# Fitting a nanobody to a PepSY-like domain

How can one binder cover exposed hydrophobic side chains while also satisfying the polar backbone of a neighboring loop? That is the problem posed by this site on a beta-lactamase-inhibitor-like PepSY-like domain-containing protein from Prevotellaceae.

The target sequence: MKKIVLSIGLITLASYSFAQENRPFKGYYENEEYKVYLKFNFYDNNLTVPGQEIFGKLPGFLGDKLDGRKWLISDAKIINNKEADVSMINDVGSEDLKAKIQLLNDSTLRLKQVEGSVLKIARSGKWVRIPKILEFRPHK

The starting nanobody: QVQLQESGGGLVQAGGSLRLSCAVSGISVSSSALYWYRQAPGKQRELVAIILAIGRIAYADSAKGRFTISRDNTKNTVYLQMDNLKPEDTAVYYCNAKIDFGDYWGQGTQVTVSS

In silico complex, binder last:
Amino acid sequence: MKKIVLSIGLITLASYSFAQENRPFKGYYENEEYKVYLKFNFYDNNLTVPGQEIFGKLPGFLGDKLDGRKWLISDAKIINNKEADVSMINDVGSEDLKAKIQLLNDSTLRLKQVEGSVLKIARSGKWVRIPKILEFRPHK
Amino acid sequence: QVQLQESGGGLVQAGGSLRLSCAVSGISVSSSALYWYRQAPGKQRELVAIILAIGRIAYADSAKGRFTISRDNTKNTVYLQMDNLKPEDTAVYYCNAKIDFGDYWGQGTQVTVSS
């Protein structure tokens, strides 16, 4: 009769190295009214944009839950713990703008368009303008 | 009417070069994103290169270092210079233009690379 040898694997407690839990410009935020989202990491600049993979890794993007069009974050500069400056281009590169990302508190991100084109999203074959100031909440 | 017409395909030996052209009418190449795609028999169409309206360029990994996309705004034409061609580059090459909600395709040009 063969015996099953049960080897007891070593259960390693997850040692939490002291991660940088204060990396506020890495996140995933949504706006419910317009059904858009911001996904970004301004520390590693490591986002691959769905449908725009040919551009490689970028600081982030604005996506849409109802349409495949994207706005790419082509450049990001962290100003302080609450504010970053971004440059954005649309997915065909015909429009660009500068905006601020402002972290107002633990649950509110403000996107403020400051210069250039207006952010637009596609709805049923027409452009809908994103307000100059729009607030986002963390994705759950 | 928007029309895209590719030319410059053909048969070439491995290591050779070809220059594809995409003549565009009805829209401006300077206001459009211009793409080169290719499709080999039995495979899905794949993106090879893009030039955005503002002139930003990107390449698929299979094309980097060998292919060069460019455009001539006065001729309203987009090019794909293909160097150091390999048998695996054999495909029909398509030009594609996107502007606003328009998505326009050419009929394609055959590129065949013999070993």

Every structure and outcome here is computed, and none is measured in a laboratory. Numbering is sequential along each chain rather than by an antibody scheme, and mutations are always the binder's.

Initially, the binder's CDR2 covers target I54 and F55 and hydrogen-bonds to the backbone of target V92 and G93, while CDR3 reaches target R69 and W127. Each round mutates the running best.

## Round 1

What comes of S32->A/I57->A, in CDR1 and CDR2? Predicted binding is stronger, and the pair enters the running best. Residue 32 only grazes target V92 before and after, and residue 57 has no lasting partner, so the contacts leave the gain unexplained.

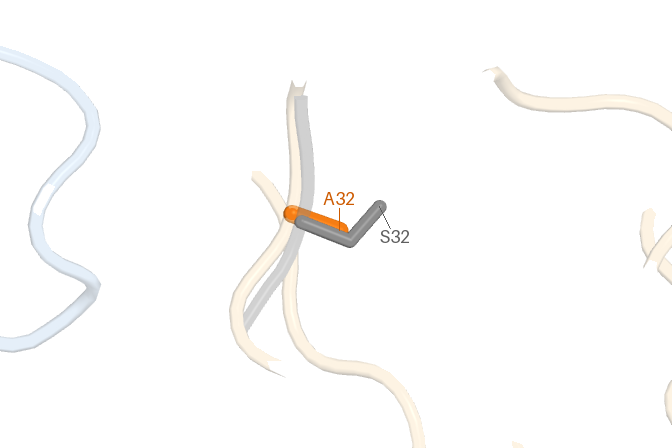
S32->A, with the old side chain gray and the new orange; target residues, blue elsewhere, are too distant to draw. Here and below, any dashes link polar atoms that lie close in one sampled model; the text follows the consensus of the predictions, so the two can differ.

## Round 2

How does L52->Y fare in CDR2? It gives a far poorer predicted binder. Leucine lies against target F55, V92 and G93, whereas the tyrosine variant cannot be placed reliably. Perhaps the larger ring is hard to accommodate among its present neighbors.

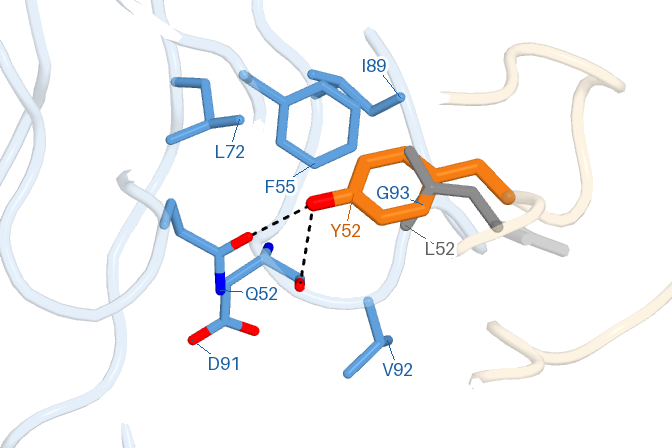
L52->Y beside target F55, V92 and G93.

## Round 3

What if F101->W enlarges the aromatic side chain in CDR3? Predicted binding is weaker. Both rings rest on target A122, G125, K126 and W127, and binder D100 even gains a salt bridge to target R69 and packing against W127. These contacts do not account for the loss.

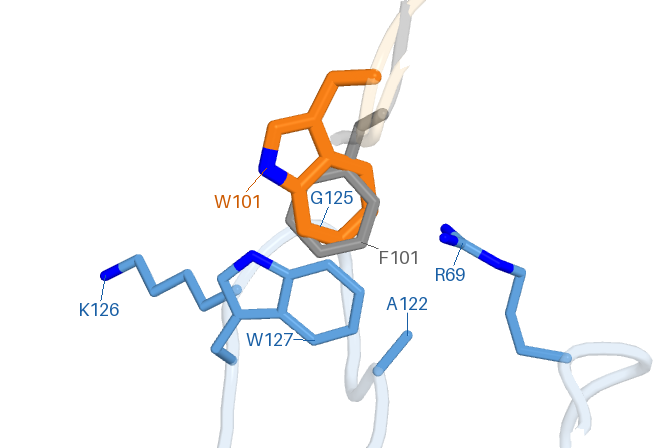
F101->W with target R69, A122, G125, K126 and W127.

## Round 4

And next door, D100->Y? This is computed to be strongly unfavorable. Aspartate makes a backbone hydrogen bond to target R69 and also hydrogen-bonds to W127. With tyrosine no dependable complex emerges, suggesting that this spot suits a short polar side chain.

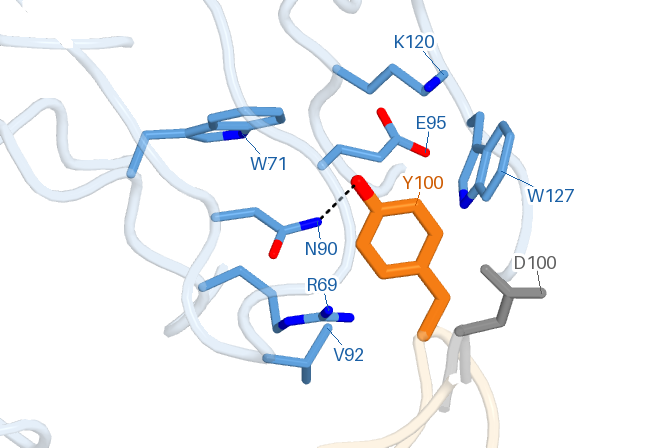
D100->Y near target R69, K120 and W127.

## Round 5

What does I50->M/A53->P do to CDR2? Predicted binding is much weaker, and the binder's placement becomes uncertain. I50 normally covers target I54 and F55, while A53 bonds backbone to backbone with target V92. Proline lacks an amide hydrogen and restricts the backbone, which could disturb that pairing, but methionine may share the blame.

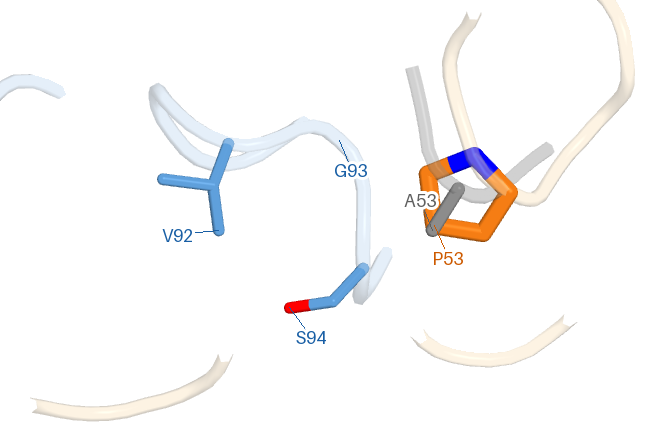
A53->P beside target V92, G93 and S94.

## Round 6

Suppose A58->L/D100->W adds bulk to two loops at once? The result is a much poorer predicted binder, with no trustworthy docking. It replaces both the methyl group against target I54 and F55 and the aspartate bonded to target R69 and W127. Either change could be responsible.

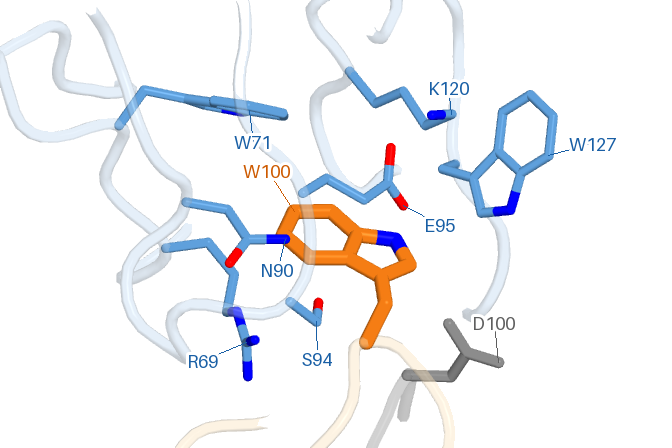
D100->W near target R69, K120 and W127.

## Round 7

What happens when I50->V removes a single carbon? The mutation is computed to be favorable and joins the running best. Valine meets target I54 and F55 just as isoleucine does, so the smaller branched side chain may simply fit this helical patch more comfortably.

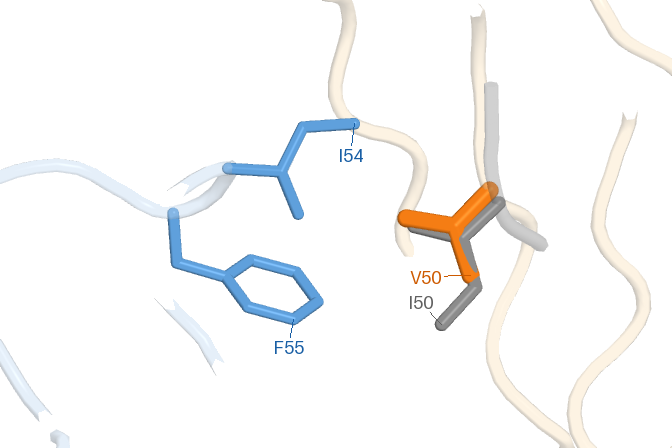
I50->V against target I54 and F55.

## Round 8

With binder V50 in place, how does L52->Y behave? Predicted binding is again far weaker. Leucine's contacts with target F55, V92 and G93 give way to an unresolved arrangement, so shortening residue 50 is apparently not enough to admit the ring.

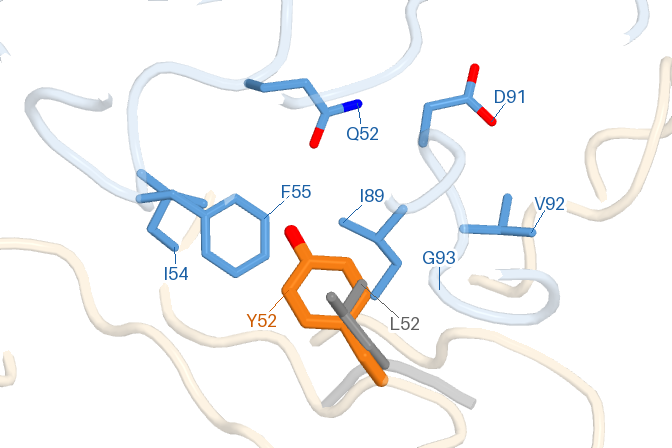
L52->Y, laid onto the earlier design's pose, near target F55, V92 and G93.

## Round 9

What about V50->I/K98->R? This makes a poorer predicted binder. Residue 50 still meets target I54 and F55, and residue 98, in CDR3, still only brushes target V92. Undoing the earlier valine gain could explain the loss, leaving arginine's own effect unclear.

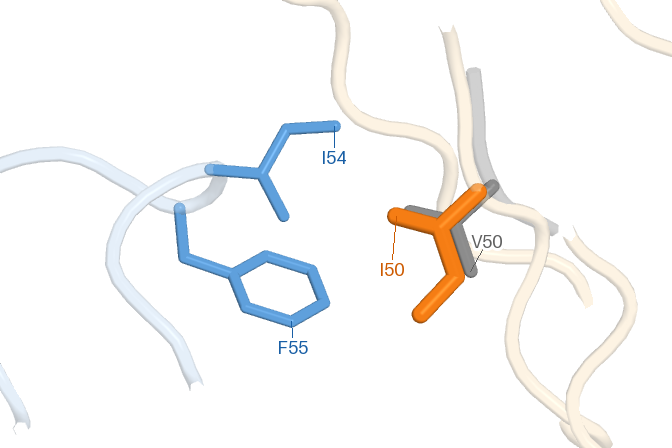
V50->I against target I54 and F55.

## Round 10

Where does Y59->R/D100->E lead? Predicted binding is much weaker. Glutamate keeps the bonds to target R69 and W127, leans on W127 and adds a salt bridge with K120, but also approaches the negative charge of target E95. Repulsion may outweigh the additions, although residue 59, skimming target I54 either way, cannot be excluded.

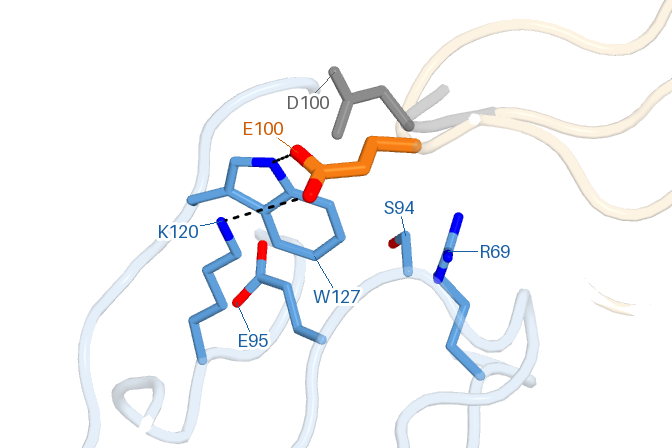
D100->E among target R69, E95, K120 and W127.

## Round 11

How do two peripheral positions respond to Y59->F/K98->W? The pair is computed to be highly unfavorable, leaving no credible binding geometry. Y59 and K98 hardly reach target I54 and V92, respectively, so lost contacts explain little. Tryptophan might crowd CDR3, but it is not tested alone.

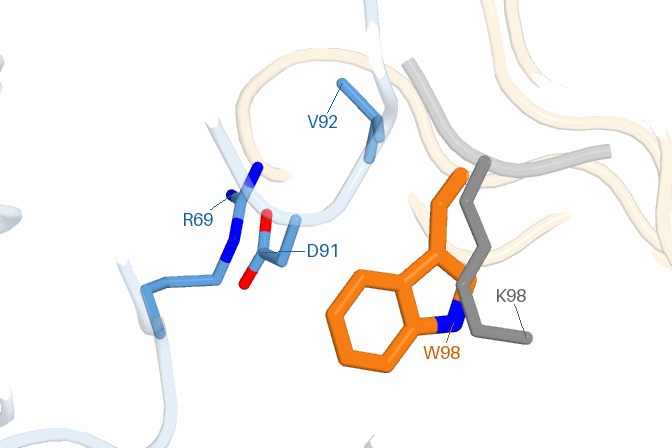
K98->W near target R69, D91 and V92.

## Round 12

What follows when A33->F puts a ring in CDR1? A far poorer predicted binder results. Alanine's methyl group sits against target V92, and the phenylalanine variant finds no convincing orientation, plausibly because the gap is too narrow.

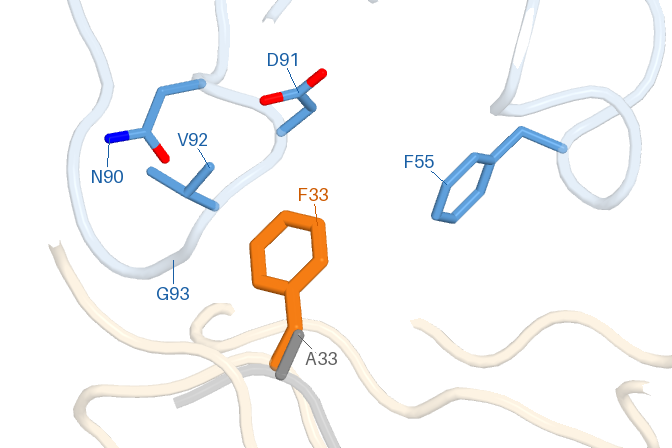
A33->F beside target F55, D91 and V92.

## Round 13

What does the combination L52->Y/I54->N give? Predicted binding is far stronger, and this becomes the running best. Tyrosine keeps leucine's contacts with target F55, V92 and G93, extends to I89 and D91, and hydrogen-bonds to Q52. Binder residue 54 gives up its contact with target I89 but retains its backbone bond to G93, and binder R56 now settles against target F55.

The only difference from round 8 is N54, so tyrosine's fate depends on this neighbor. One inference is that removing isoleucine frees room for the ring near target I89. What asparagine does without tyrosine is untested.

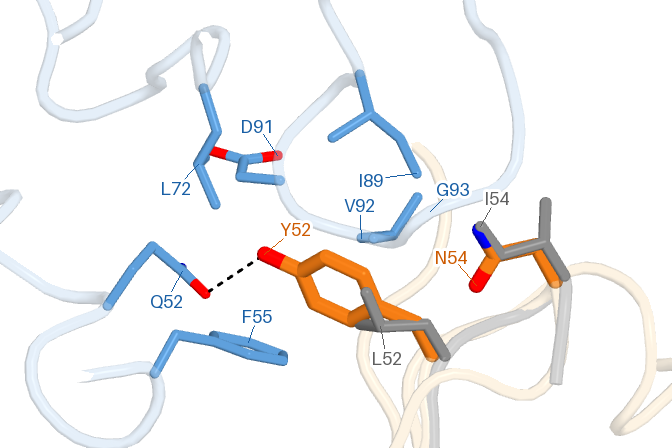
L52->Y/I54->N with target Q52, F55, I89, D91, V92 and G93.

## Round 14

How is a charge received, through A53->D? It is computed to be very unfavorable, and the complex loses definition. Alanine nestles against target G93 and S94 while bonding to the V92 backbone. A carboxylate may be too large, or too costly to strip of water, at such close quarters.

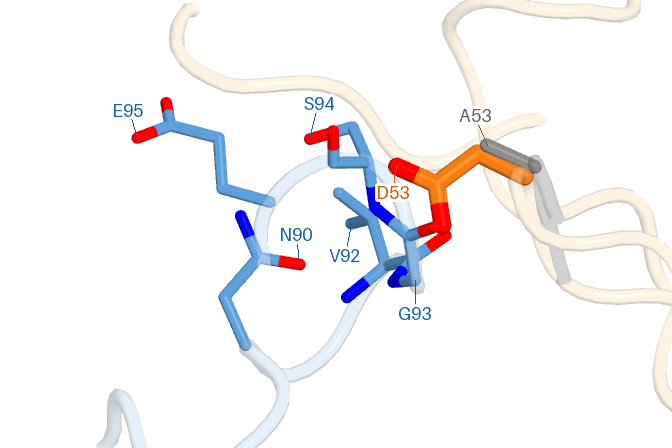
A53->D, laid onto the earlier design's pose, near target V92, G93, S94 and E95.

## Round 15

What if Y52->I/F101->L swaps two rings for aliphatic side chains? Predicted binding is weaker. Isoleucine retains target F55, V92 and G93 but loses Q52, I89 and D91, while leucine no longer reaches target A122. Reduced coverage at either site could contribute.

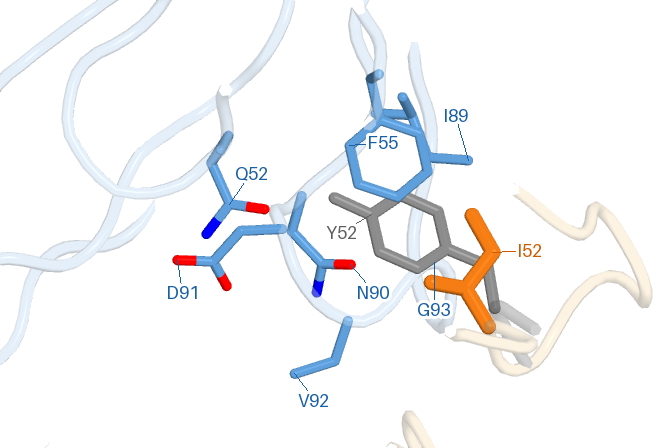
Y52->I with target Q52, F55, I89 and V92.

## Round 16

And A58->Y/F101->M? This variant is a much poorer predicted binder, without a reliable bound structure. Tyrosine may overfill alanine's place against target I54 and F55, or flexible methionine may substitute poorly for the ring beside target W127. The two effects cannot be separated.

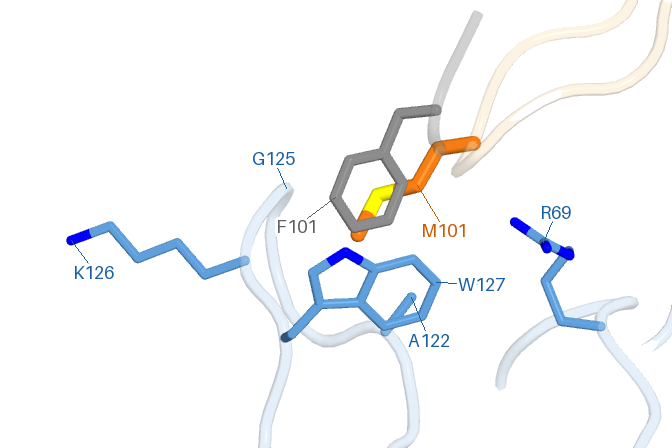
F101->M near target A122, G125, K126 and W127.

## Round 17

What is the effect of A57->R/Y59->M? Predicted binding is essentially unchanged, and the running best stands. Residues 57 and 59 make only glancing contact with target F55 and I54, respectively, before and after, which fits their position at the rim.

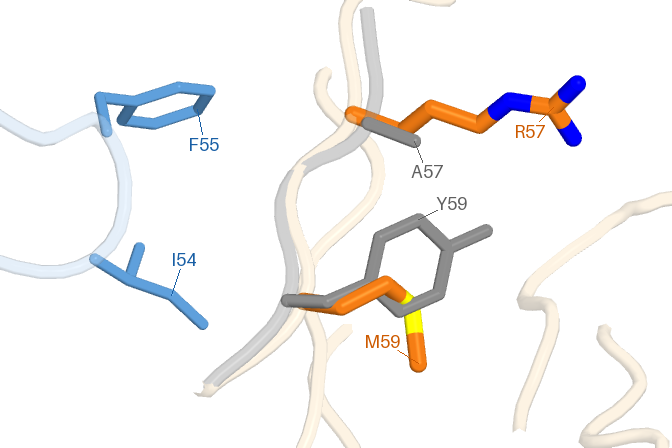
A57->R/Y59->M beside target I54 and F55.

## What the target wants

The best design comes from round 13. It carries S32->A/I50->V/L52->Y/I54->N/I57->A and is a far better predicted binder than the start, with a confidently modelled interface.

Its sequence: QVQLQESGGGLVQAGGSLRLSCAVSGISVSSAALYWYRQAPGKQRELVAVIYANGRAAYADSAKGRFTISRDNTKNTVYLQMDNLKPEDTAVYYCNAKIDFGDYWGQGTQVTVSS

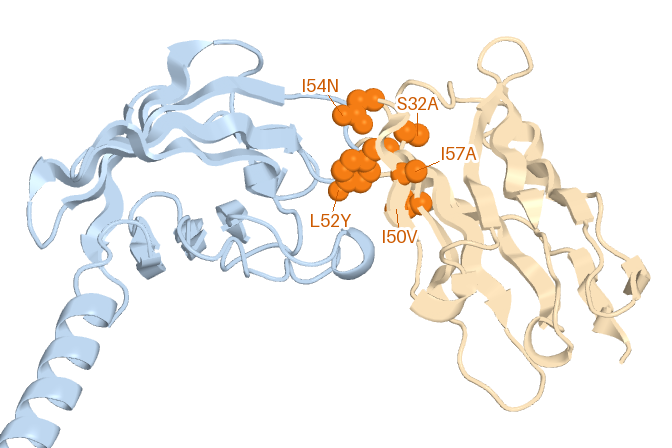
The whole final complex, with the target pale blue, the binder pale orange and side chains that differ from the start as orange spheres.

Over target I54 and F55, the predictions favor compact hydrophobic side chains, binder V50 and A58, flanked by L47 and R56. Along the target's V92 to S94 loop, they favor small residues, binder A33 and A53, with backbone hydrogen bonds from positions 53 and 54. Binder Y52 spans these two patches and bonds to target Q52, but is favored here only alongside N54. Around target R69 and W127, the preference is for the binder's short, acidic D100 and the phenyl ring of F101.

The predictions argue against bulk at binder position 33, aspartate at 53, tyrosine at 52 while 54 remains isoleucine, a ring at 100 and tryptophan at 101. Proline at 53, larger residues at 58, tryptophan at 98 and glutamate at 100 also look risky, though that evidence comes only from paired mutations.